The target is RPABC3, a fungal (Dikarya) subunit shared by DNA-directed RNA polymerases I, II and III. Its binding site spreads across several β-strands and the loops and helices beside them, with aliphatic and aromatic side chains lying among charged ones.

The target sequence is: MADTNIIFEDRFTVDTIDQDGKKFDRVSRITGKSHNLSMHLTLDIASELYPLSENETITLAVARSLVPDEVKRELWRSGDQGLAADFEYVMFGKIYKFDDSLQGENQTTAYFSFGGLLMALRGSYRHLAGVVQGENVYLLIRK

The starting design is a 79-residue minibinder: MSEEEREELERKIRYAKKFEELLEEAKKGPALVVKVESDGYEITLYRIPKEEVKKERPGGNDVEYEDAFILIPRKLEEN

This is the structural model for those sequences.
């Protein structure tokens, strides 16, 4: 059984942008809720480079590599996604904290850092099972 | 998989490898913006120096601040 390259993928509707006021000229903090996995997102995004609006939907993916191992081994099937060419915005970072304190309530939060720009994904533990603290990841976004 | 789908996949693979190469090269130098073209796409890498990220400490004291790298792909026109 080979590990998949995509650790997480869902669509999110953007709820708020800079709710507490903008403090960082080139970056906005957004929140959102996912469509399929019931996850809550908080994300610092370079909004100067990739503008977003409230109520807009995006596809957000977290991947281990931009060239998945199954593609390298020719185990690829039509319809699998995860290549950078399919996305519009890519950041490189790491998983820096994983909060299991609410796992008894079926809630877990994974925290990611992209040079210090943050992402938090909160929801059911089973949707974050591939998250390993300290590993490098790519964040991939498209509309 | 049709032959057209296979050719497109191979192009996307070459393109994804270019992304990784660009990121690794950017980490070695001081450039704030780098543009390259690969397989019908233009990739722009933007660097936000850690000094700019640290001004607001968006991750507080628990995060090690580094340069932030954002890559923006753009499909080139074929007309």
């Amino acid at each position: 059984m080979a590990d998949t390259n995509i650790i997480f993928e869902d669509r999110f509707t953007v709820d708020t942008i800079d709710q507490d006021g903008k403090k960082f000229d080139r970056v906005s903090r957004i929140t959102g809720k996912s469509h399929n996995l019931s996850m809550h997102l908080t994300l610092d995004i370079a909004s100067e480079l990739y503008p977003l609006s409230e109520n807009e939907t995006i596809t957000l993916a977290v991947a281990r590599s931009l060239v998945p191992d199954e593609v390298k081994r020719e185990l690829w099937r039509s319809g699998d996604q995860g290549l950078a060419a399919d996305f519009e915005y890519v950041m490189f970072g790491k998983i820096y904290k994983f909060d299991d304190s609410l796992q008894g309530e079926n809630q877990t939060t994974a925290y990611f850092s992209f040079g210090g720009l943050l992402m938090a994904l909160r929801g059911s533990y089973r949707h974050l099972a591939g998250v390993v603290q300290g590993e490098n990841v790519y964040l991939l976004i498209r509309k | 998989m049709s032959e057209e789908e296979r050719e497109e996949l191979e192009r996307k693979i070459r393109y994804a490898k270019k992304f990784e190469e660009l990121l690794e090269e950017a980490k070695k130098g001081p450039a704030l913006v780098v543009k390259v073209e690969s397989d019908g796409y233009e990739i722009t890498l933007y660097r936000i120096p850690k000094e700019e990220v640290k001004k607001e400490r968006p991750g507080g004291n628990d995060v090690e601040y580094e340069d932030a790298f954002i890559l923006i792909p753009r499909k080139l026109e074929e007309n």

Every structure described here is a model, and every effect is judged from a computed assessment of the interface, with nothing measured at the bench. In the starting complex, binder helix 1 runs past target residues W76, A85, L66 and F92, strand 3 lies beside target Y89 to M91, and helix 2 and the following loop face target F24, R26, G115 and G116. Each variant makes one change to the parent sequence, the best design up to that point, and is compared with it.

The change E5->T replaces a glutamate early in binder helix 1 that has no stable contact with the target. It is predicted to be neutral. Threonine makes no lasting contact either, which probably explains the indifference, although binder K12 loses touch with target L83 and binder Y41 with target A85.

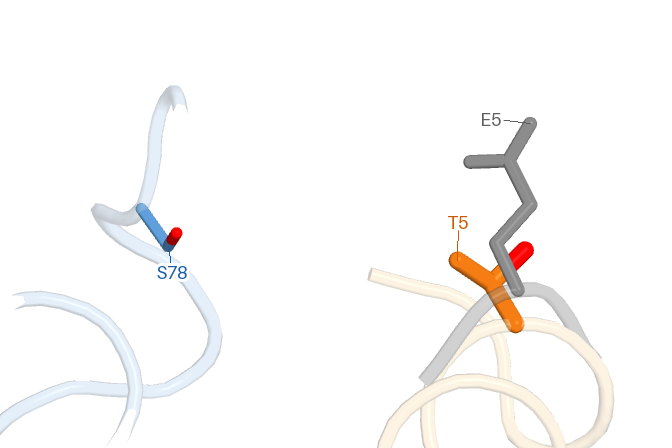
The E5->T change near target S78, with the old side chain in gray, the new one in orange and target residues in blue. Throughout, dashed lines are the polar contacts of just the one model drawn; a bond that most other predictions lack is treated as absent in the text.

In binder strand 3, L71->E alters a residue whose backbone is hydrogen bonded to the backbone of target V90. The variant is a far poorer predicted binder, and it cannot be placed reliably on the target, so its contacts are unknown. Glutamate could form the same backbone bond, which points to the side chain: a charge in these largely nonpolar surroundings may upset the strand pairing or the binder's own fold.

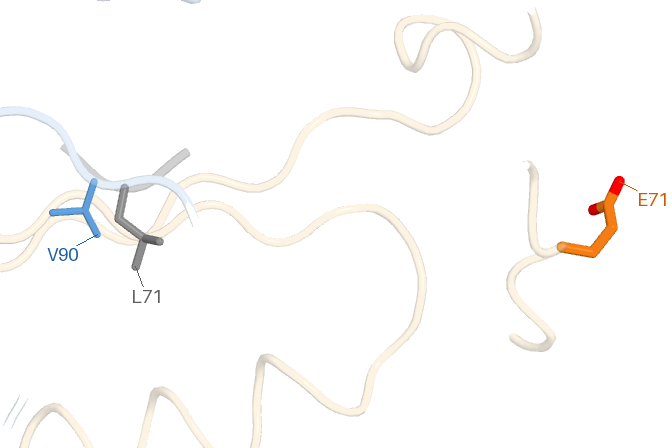
The L71->E variant superimposed on the pose of the parent sequence, with target V90.

Binder V53, in helix 2, rests against target G116, and V53->Y puts a large aromatic ring there. The predicted effect is negligible. Tyrosine stays against G116, hydrogen bonds to its backbone and reaches target F24, while binder Y41 parts from target A85. The added contacts bring no evident advantage.

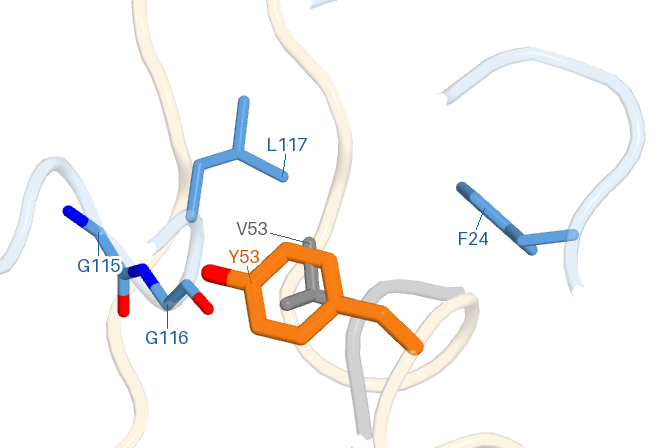
The V53->Y change with target F24, G115, G116 and L117.

K12->R exchanges one basic residue for another in helix 1, where the lysine lies against target L83 and A85 and forms a salt bridge with target D86. Predicted binding is about the same. Arginine keeps the salt bridge and leans on target Q81 in place of L83 and A85, suggesting that either positive side chain can serve here.

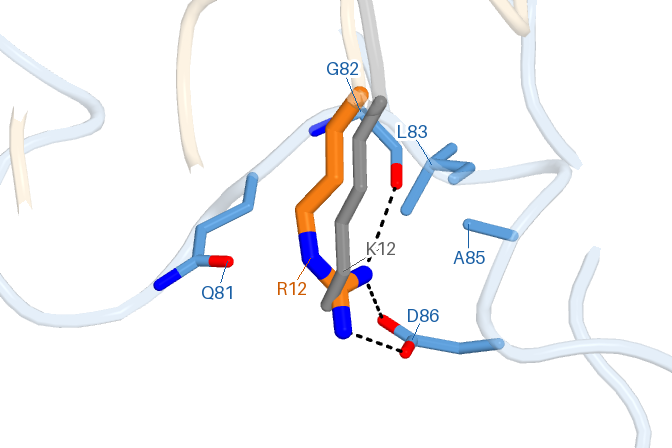
The K12->R change with target Q81, G82, L83, A85 and D86.

Further along helix 1, F19->I replaces a ring seated on a hydrophobic patch formed by target L66, A84 and V90. This change is predicted to be neutral. Isoleucine reaches only L66, and the losses elsewhere include the hydrogen bond from binder E20 to target S65. New contacts of binder L71 with target V90 and binder V53 with target L117 may compensate.

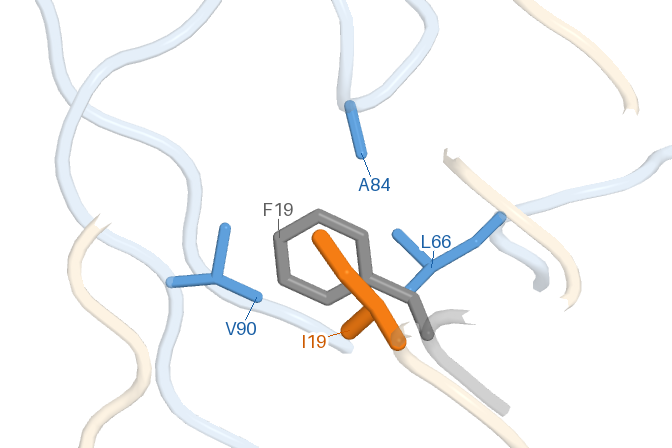
The F19->I change with target L66, A84 and V90.

The change I72->E puts an acid in strand 3, where the isoleucine lies against target Y89. Its predicted effect is negative. Glutamate touches target L49 instead, and binder M1 loses target W76; gains elsewhere, including a salt bridge from binder E10 to target R73, do not make up the difference. A carboxylate is probably a poor substitute for a hydrocarbon beside these nonpolar groups, since shedding its water is costly.

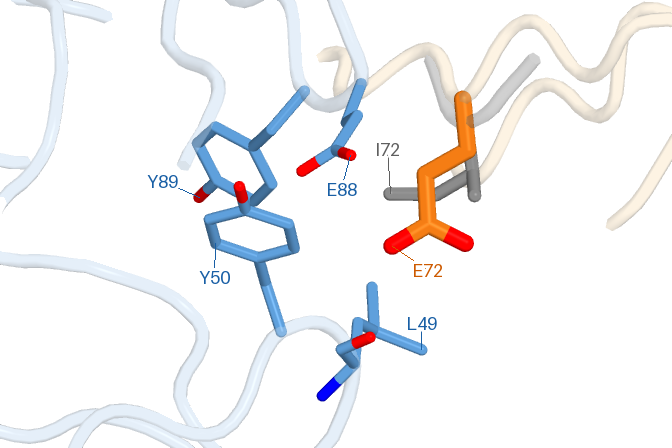
The I72->E change with target L49, Y50, E88 and Y89.

V53->L lengthens the helix 2 valine that sits against target G116. The variant is a better predicted binder and becomes the parent sequence. Leucine itself only grazes target F24, G115 and L117, but binder E52 now meets F24, binder P58 meets L117 and, farther off, binder E5 meets target W76. The benefit may be indirect: leucine favors a helix more than valine or tyrosine does, and could help seat helix 2 and the next loop.

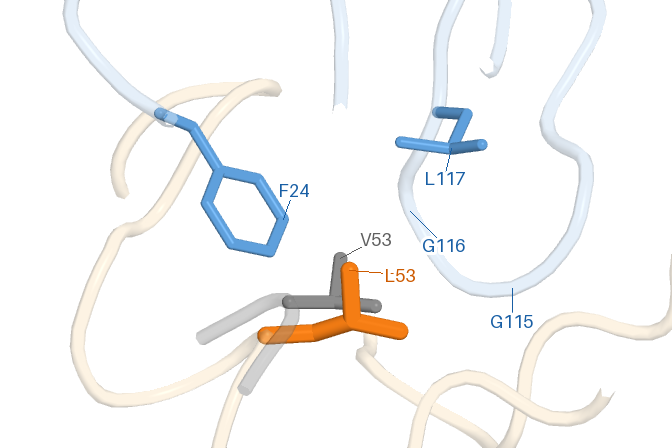
The V53->L change with target F24, G115, G116 and L117.

In strand 3, A68->V enlarges a residue that now makes only glancing contact with target F114, G115 and L117. The prediction is essentially unchanged. Valine fits more closely against G115 and L117, but hydrogen bonds from the backbones of binder G59 and D62 to target G116 and Y96, respectively, disappear. Closer packing may thus be offset by a disturbed binder loop.

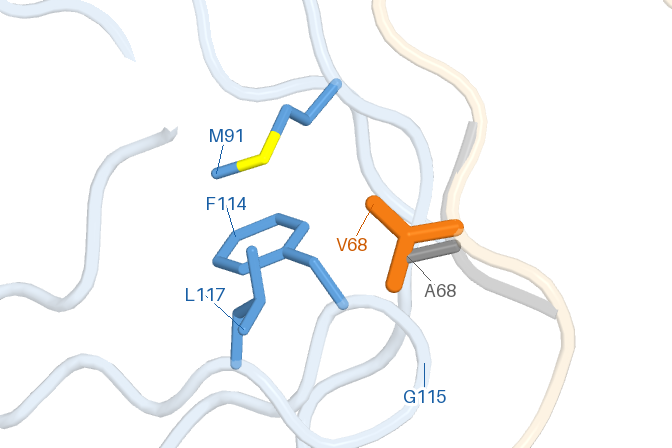
The A68->V change with target M91, F114, G115 and L117.

Binder E52, in helix 2, lies against target F24 and forms a salt bridge with target R26. The change E52->W is predicted to be deleterious. Tryptophan rests on target R26 and V27, but the salt bridge is gone, and neither it nor binder I48 touches F24. Contact with an aromatic ring apparently cannot replace the pairing of opposite charges.

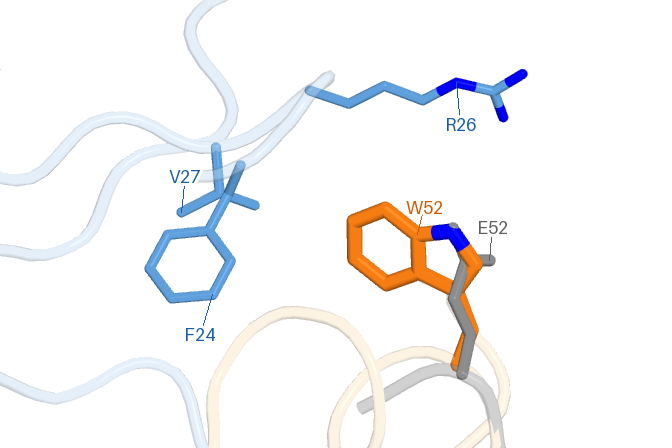
The E52->W change with target F24, R26 and V27.

F19->M substitutes a flexible chain for the helix 1 ring that covers target L66, A84 and V90. The predicted effect is positive, and the change is carried forward. Methionine retains the same partners, while binder L71 gains contact with V90 and binder K12 with target A85. It plausibly spans the patch as the shorter isoleucine does not, while adapting to it more readily than phenylalanine.

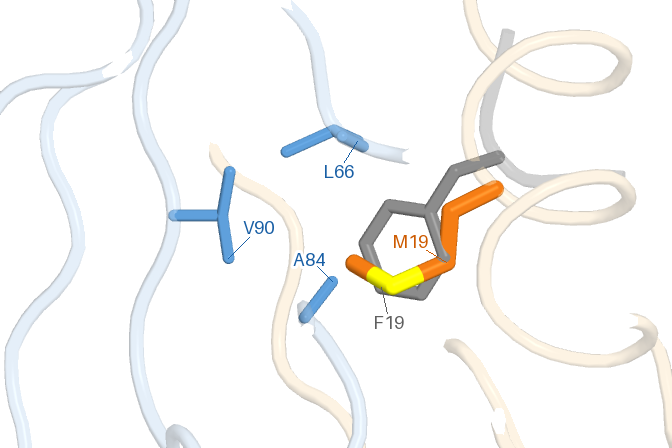
The F19->M change with target L66, A84 and V90.

With E52->Y, a phenol replaces the glutamate that pairs with target R26 and touches target F24. The result is a poorer predicted binder. Tyrosine contacts R26 without a salt bridge; binder I48 loses F24, binder P58 loses target L117, and the backbone bond between binder G59 and target G116 breaks. Together with the tryptophan variant, this suggests that the negative charge matters, though aromatic bulk could also be at fault.

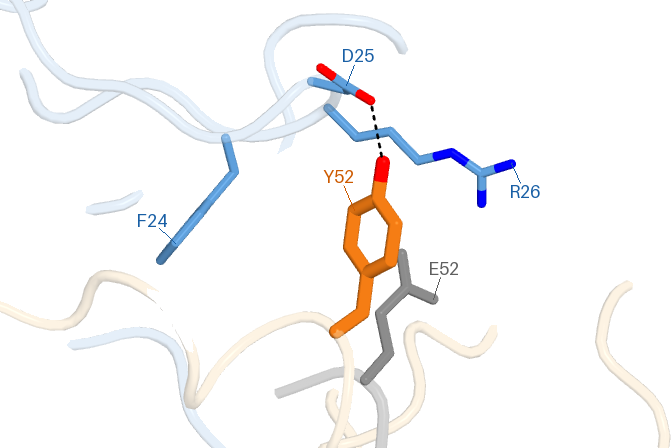
The E52->Y change with target F24, D25 and R26.

One helical turn away, E56->Y changes another binder glutamate that touches target F24. It is predicted to be neutral. Tyrosine keeps that contact, and binder L53 also settles against F24. Unlike binder E52, this glutamate has no salt bridge to lose, which may account for the tolerance.

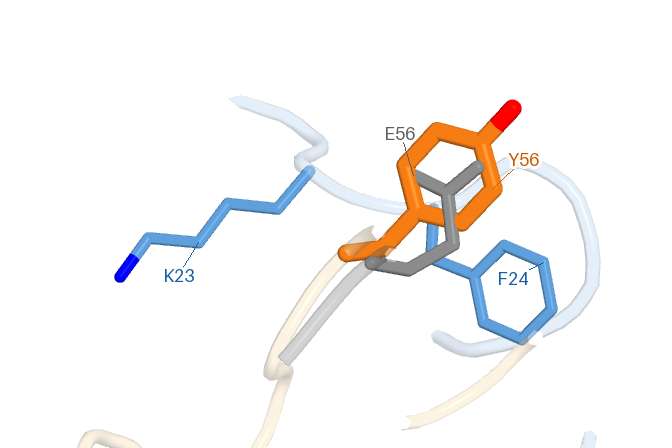
The E56->Y change with target K23 and F24.

The change Y15->V shrinks a helix 1 residue that lies against target A85. It is predicted to be beneficial, and it joins L53 and M19 in the parent sequence. Valine still touches A85, while binder L71, I72 and P73 lose their packing against target V90, Y89 and E88, respectively. A small side chain seems sufficient here, but the contacts do not explain the gain.

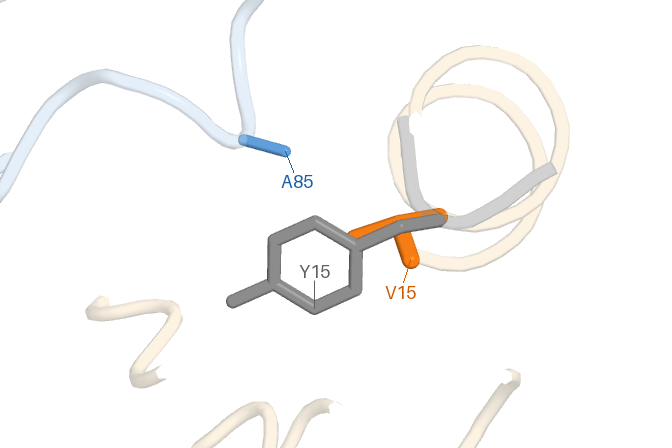
The Y15->V change with target A85.

In the binder loop before strand 3, E64->N removes the charge from a residue that only skims target K94, S113, G115 and G116. There is no appreciable predicted effect. Asparagine remains at the fringe of the interface, out of reach of K94. Backbone hydrogen bonds from binder P58 to target R29 and from binder G59 to target G116 are lost without apparent cost.

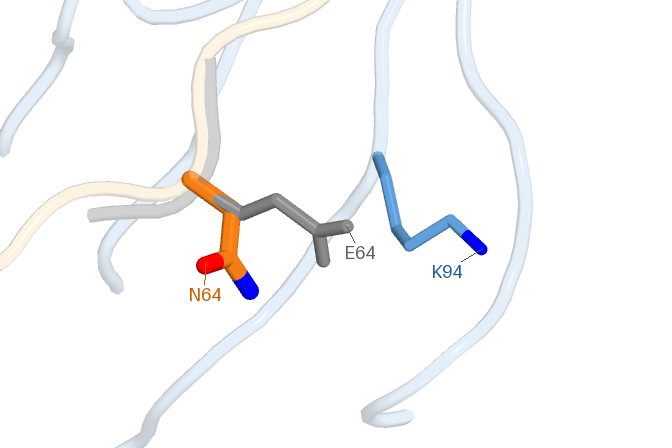
The E64->N change with target K94.

E56->V places a small branched side chain where the helix 2 glutamate meets target F24. The variant is neither a better nor a poorer predicted binder. Valine also meets F24, while binder L53 gains target L117 and binder V63 loses target L118. The F24 ring appears to need only some hydrocarbon surface from this position, which glutamate, tyrosine and valine all provide.

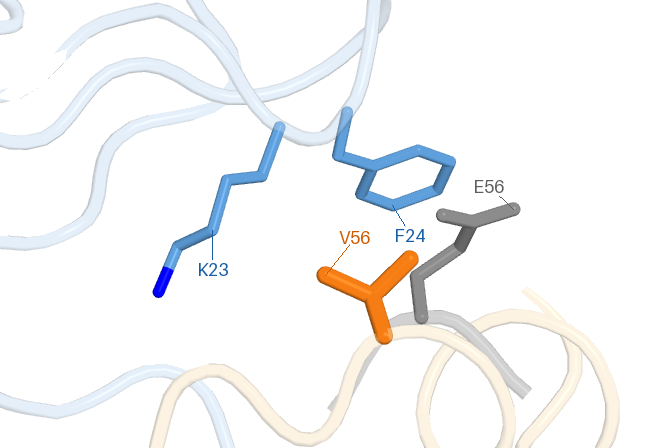
The E56->V change with target K23 and F24.

Binder G59, a loop residue, shares a backbone hydrogen bond with target G116, and G59->S gives it a small polar side chain. The predicted effect is neutral. Serine still bonds to the G116 backbone. Binder L53 and A68 close on target L117 as binder I48 and V63 leave target F24 and L118, shifts that may roughly cancel.

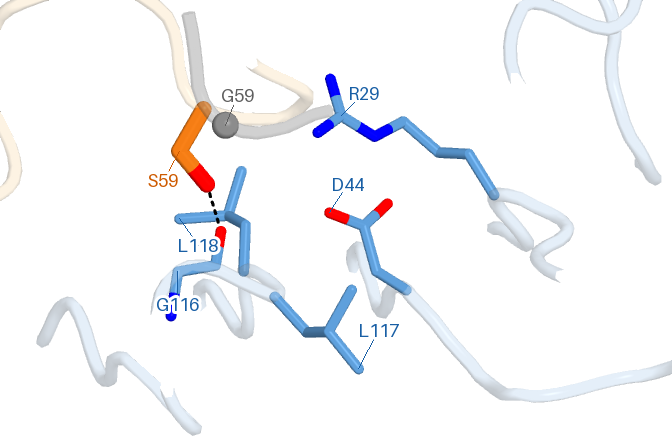
The G59->S change with target R29, D44, G116, L117 and L118.

In strand 2, Y46->V removes a ring that lies against target L49. Predicted binding hardly moves. Valine preserves the contact, and binder I72 also reaches L49, so a smaller nonpolar residue seems adequate.

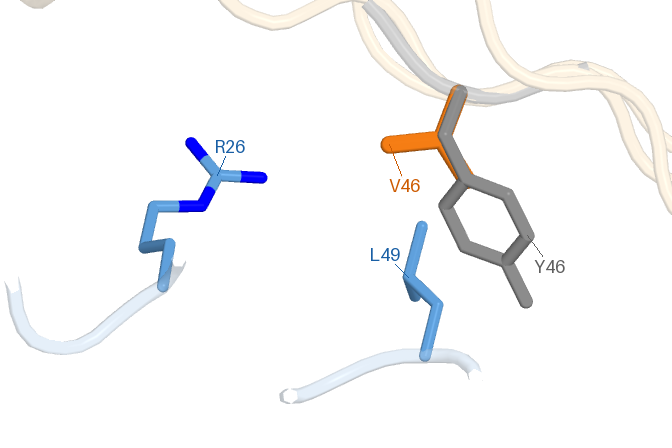
The Y46->V change with target R26 and L49.

L9->F enlarges the helix 1 leucine that rests on target W76. This change is predicted to be neutral. Phenylalanine keeps W76 and extends to target L83, but leucine probably already supplies the useful hydrophobic contact.

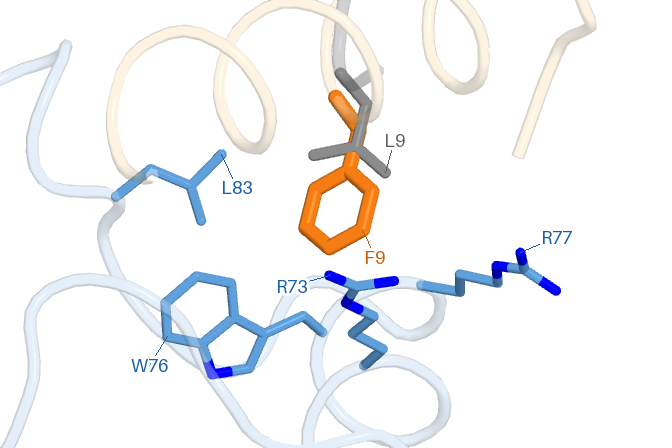
The L9->F change with target R73, W76, R77 and L83.

At the binder's amino terminus, M1->Q replaces a methionine touching target W76 and R77. The predicted effect is negligible. Glutamine holds no persistent contact with the target, which suggests that the contacts of this probably mobile end contribute little.

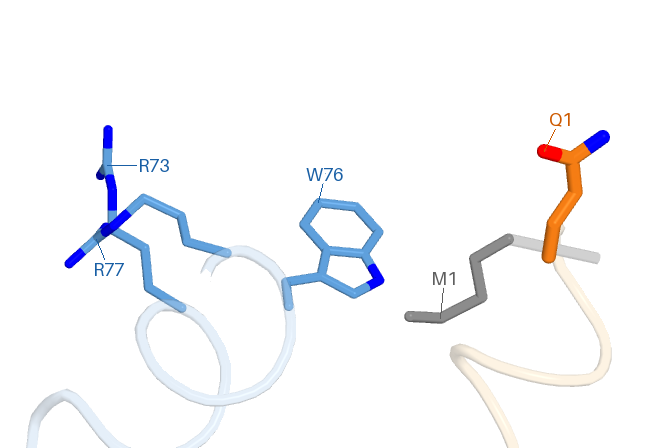
The M1->Q change with target R73, W76 and R77.

The best design overall carries Y15->V, F19->M and V53->L. It is a far better predicted binder than the starting design, and its interface is modelled with confidence.

Its sequence is: MSEEEREELERKIRVAKKMEELLEEAKKGPALVVKVESDGYEITLYRIPKEELKKERPGGNDVEYEDAFILIPRKLEEN

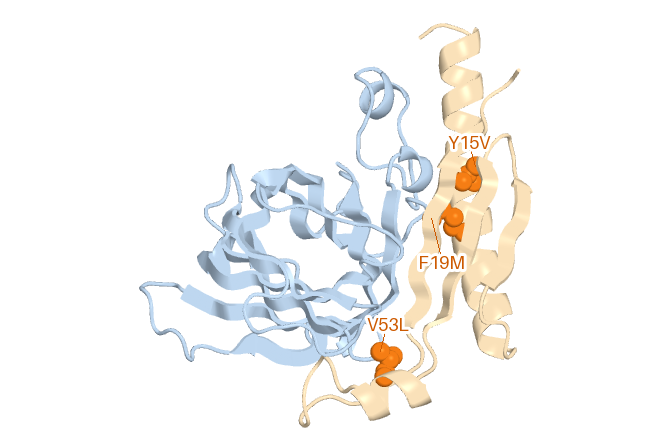
The whole final complex, with the target in pale blue, the binder in pale orange and the side chains that differ from the start as orange spheres.

Against this target, the predictions favor a binder strand that pairs with the backbone of target V90 and carries nonpolar side chains. Binder L71 makes that pairing, with binder I70 covering target A46, L49, Y89 and M91. Glutamate is to be avoided at binder position 72 and above all at 71. On helix 1, flexible methionine is preferred at position 19, over the patch of target L66, A84 and V90, and valine is preferred to tyrosine at position 15, beside target A85. Either lysine or arginine at binder position 12 can pair with target D86.

On helix 2, the predictions favor leucine at position 53 and a glutamate at position 52 to pair with target R26, where large aromatic replacements are deleterious. The following binder loop hydrogen bonds through its backbone to target R29, Y96, G115 and G116, though not every one of these bonds appears essential. Binder positions 1, 5, 9, 46, 56, 59, 64 and 68 accept the substitutions tried, and added aromatic bulk brings no predicted benefit wherever it is tested. The models therefore favor aliphatic side chains of moderate size around a nonpolar paired strand, with the salt bridge to target R26 intact.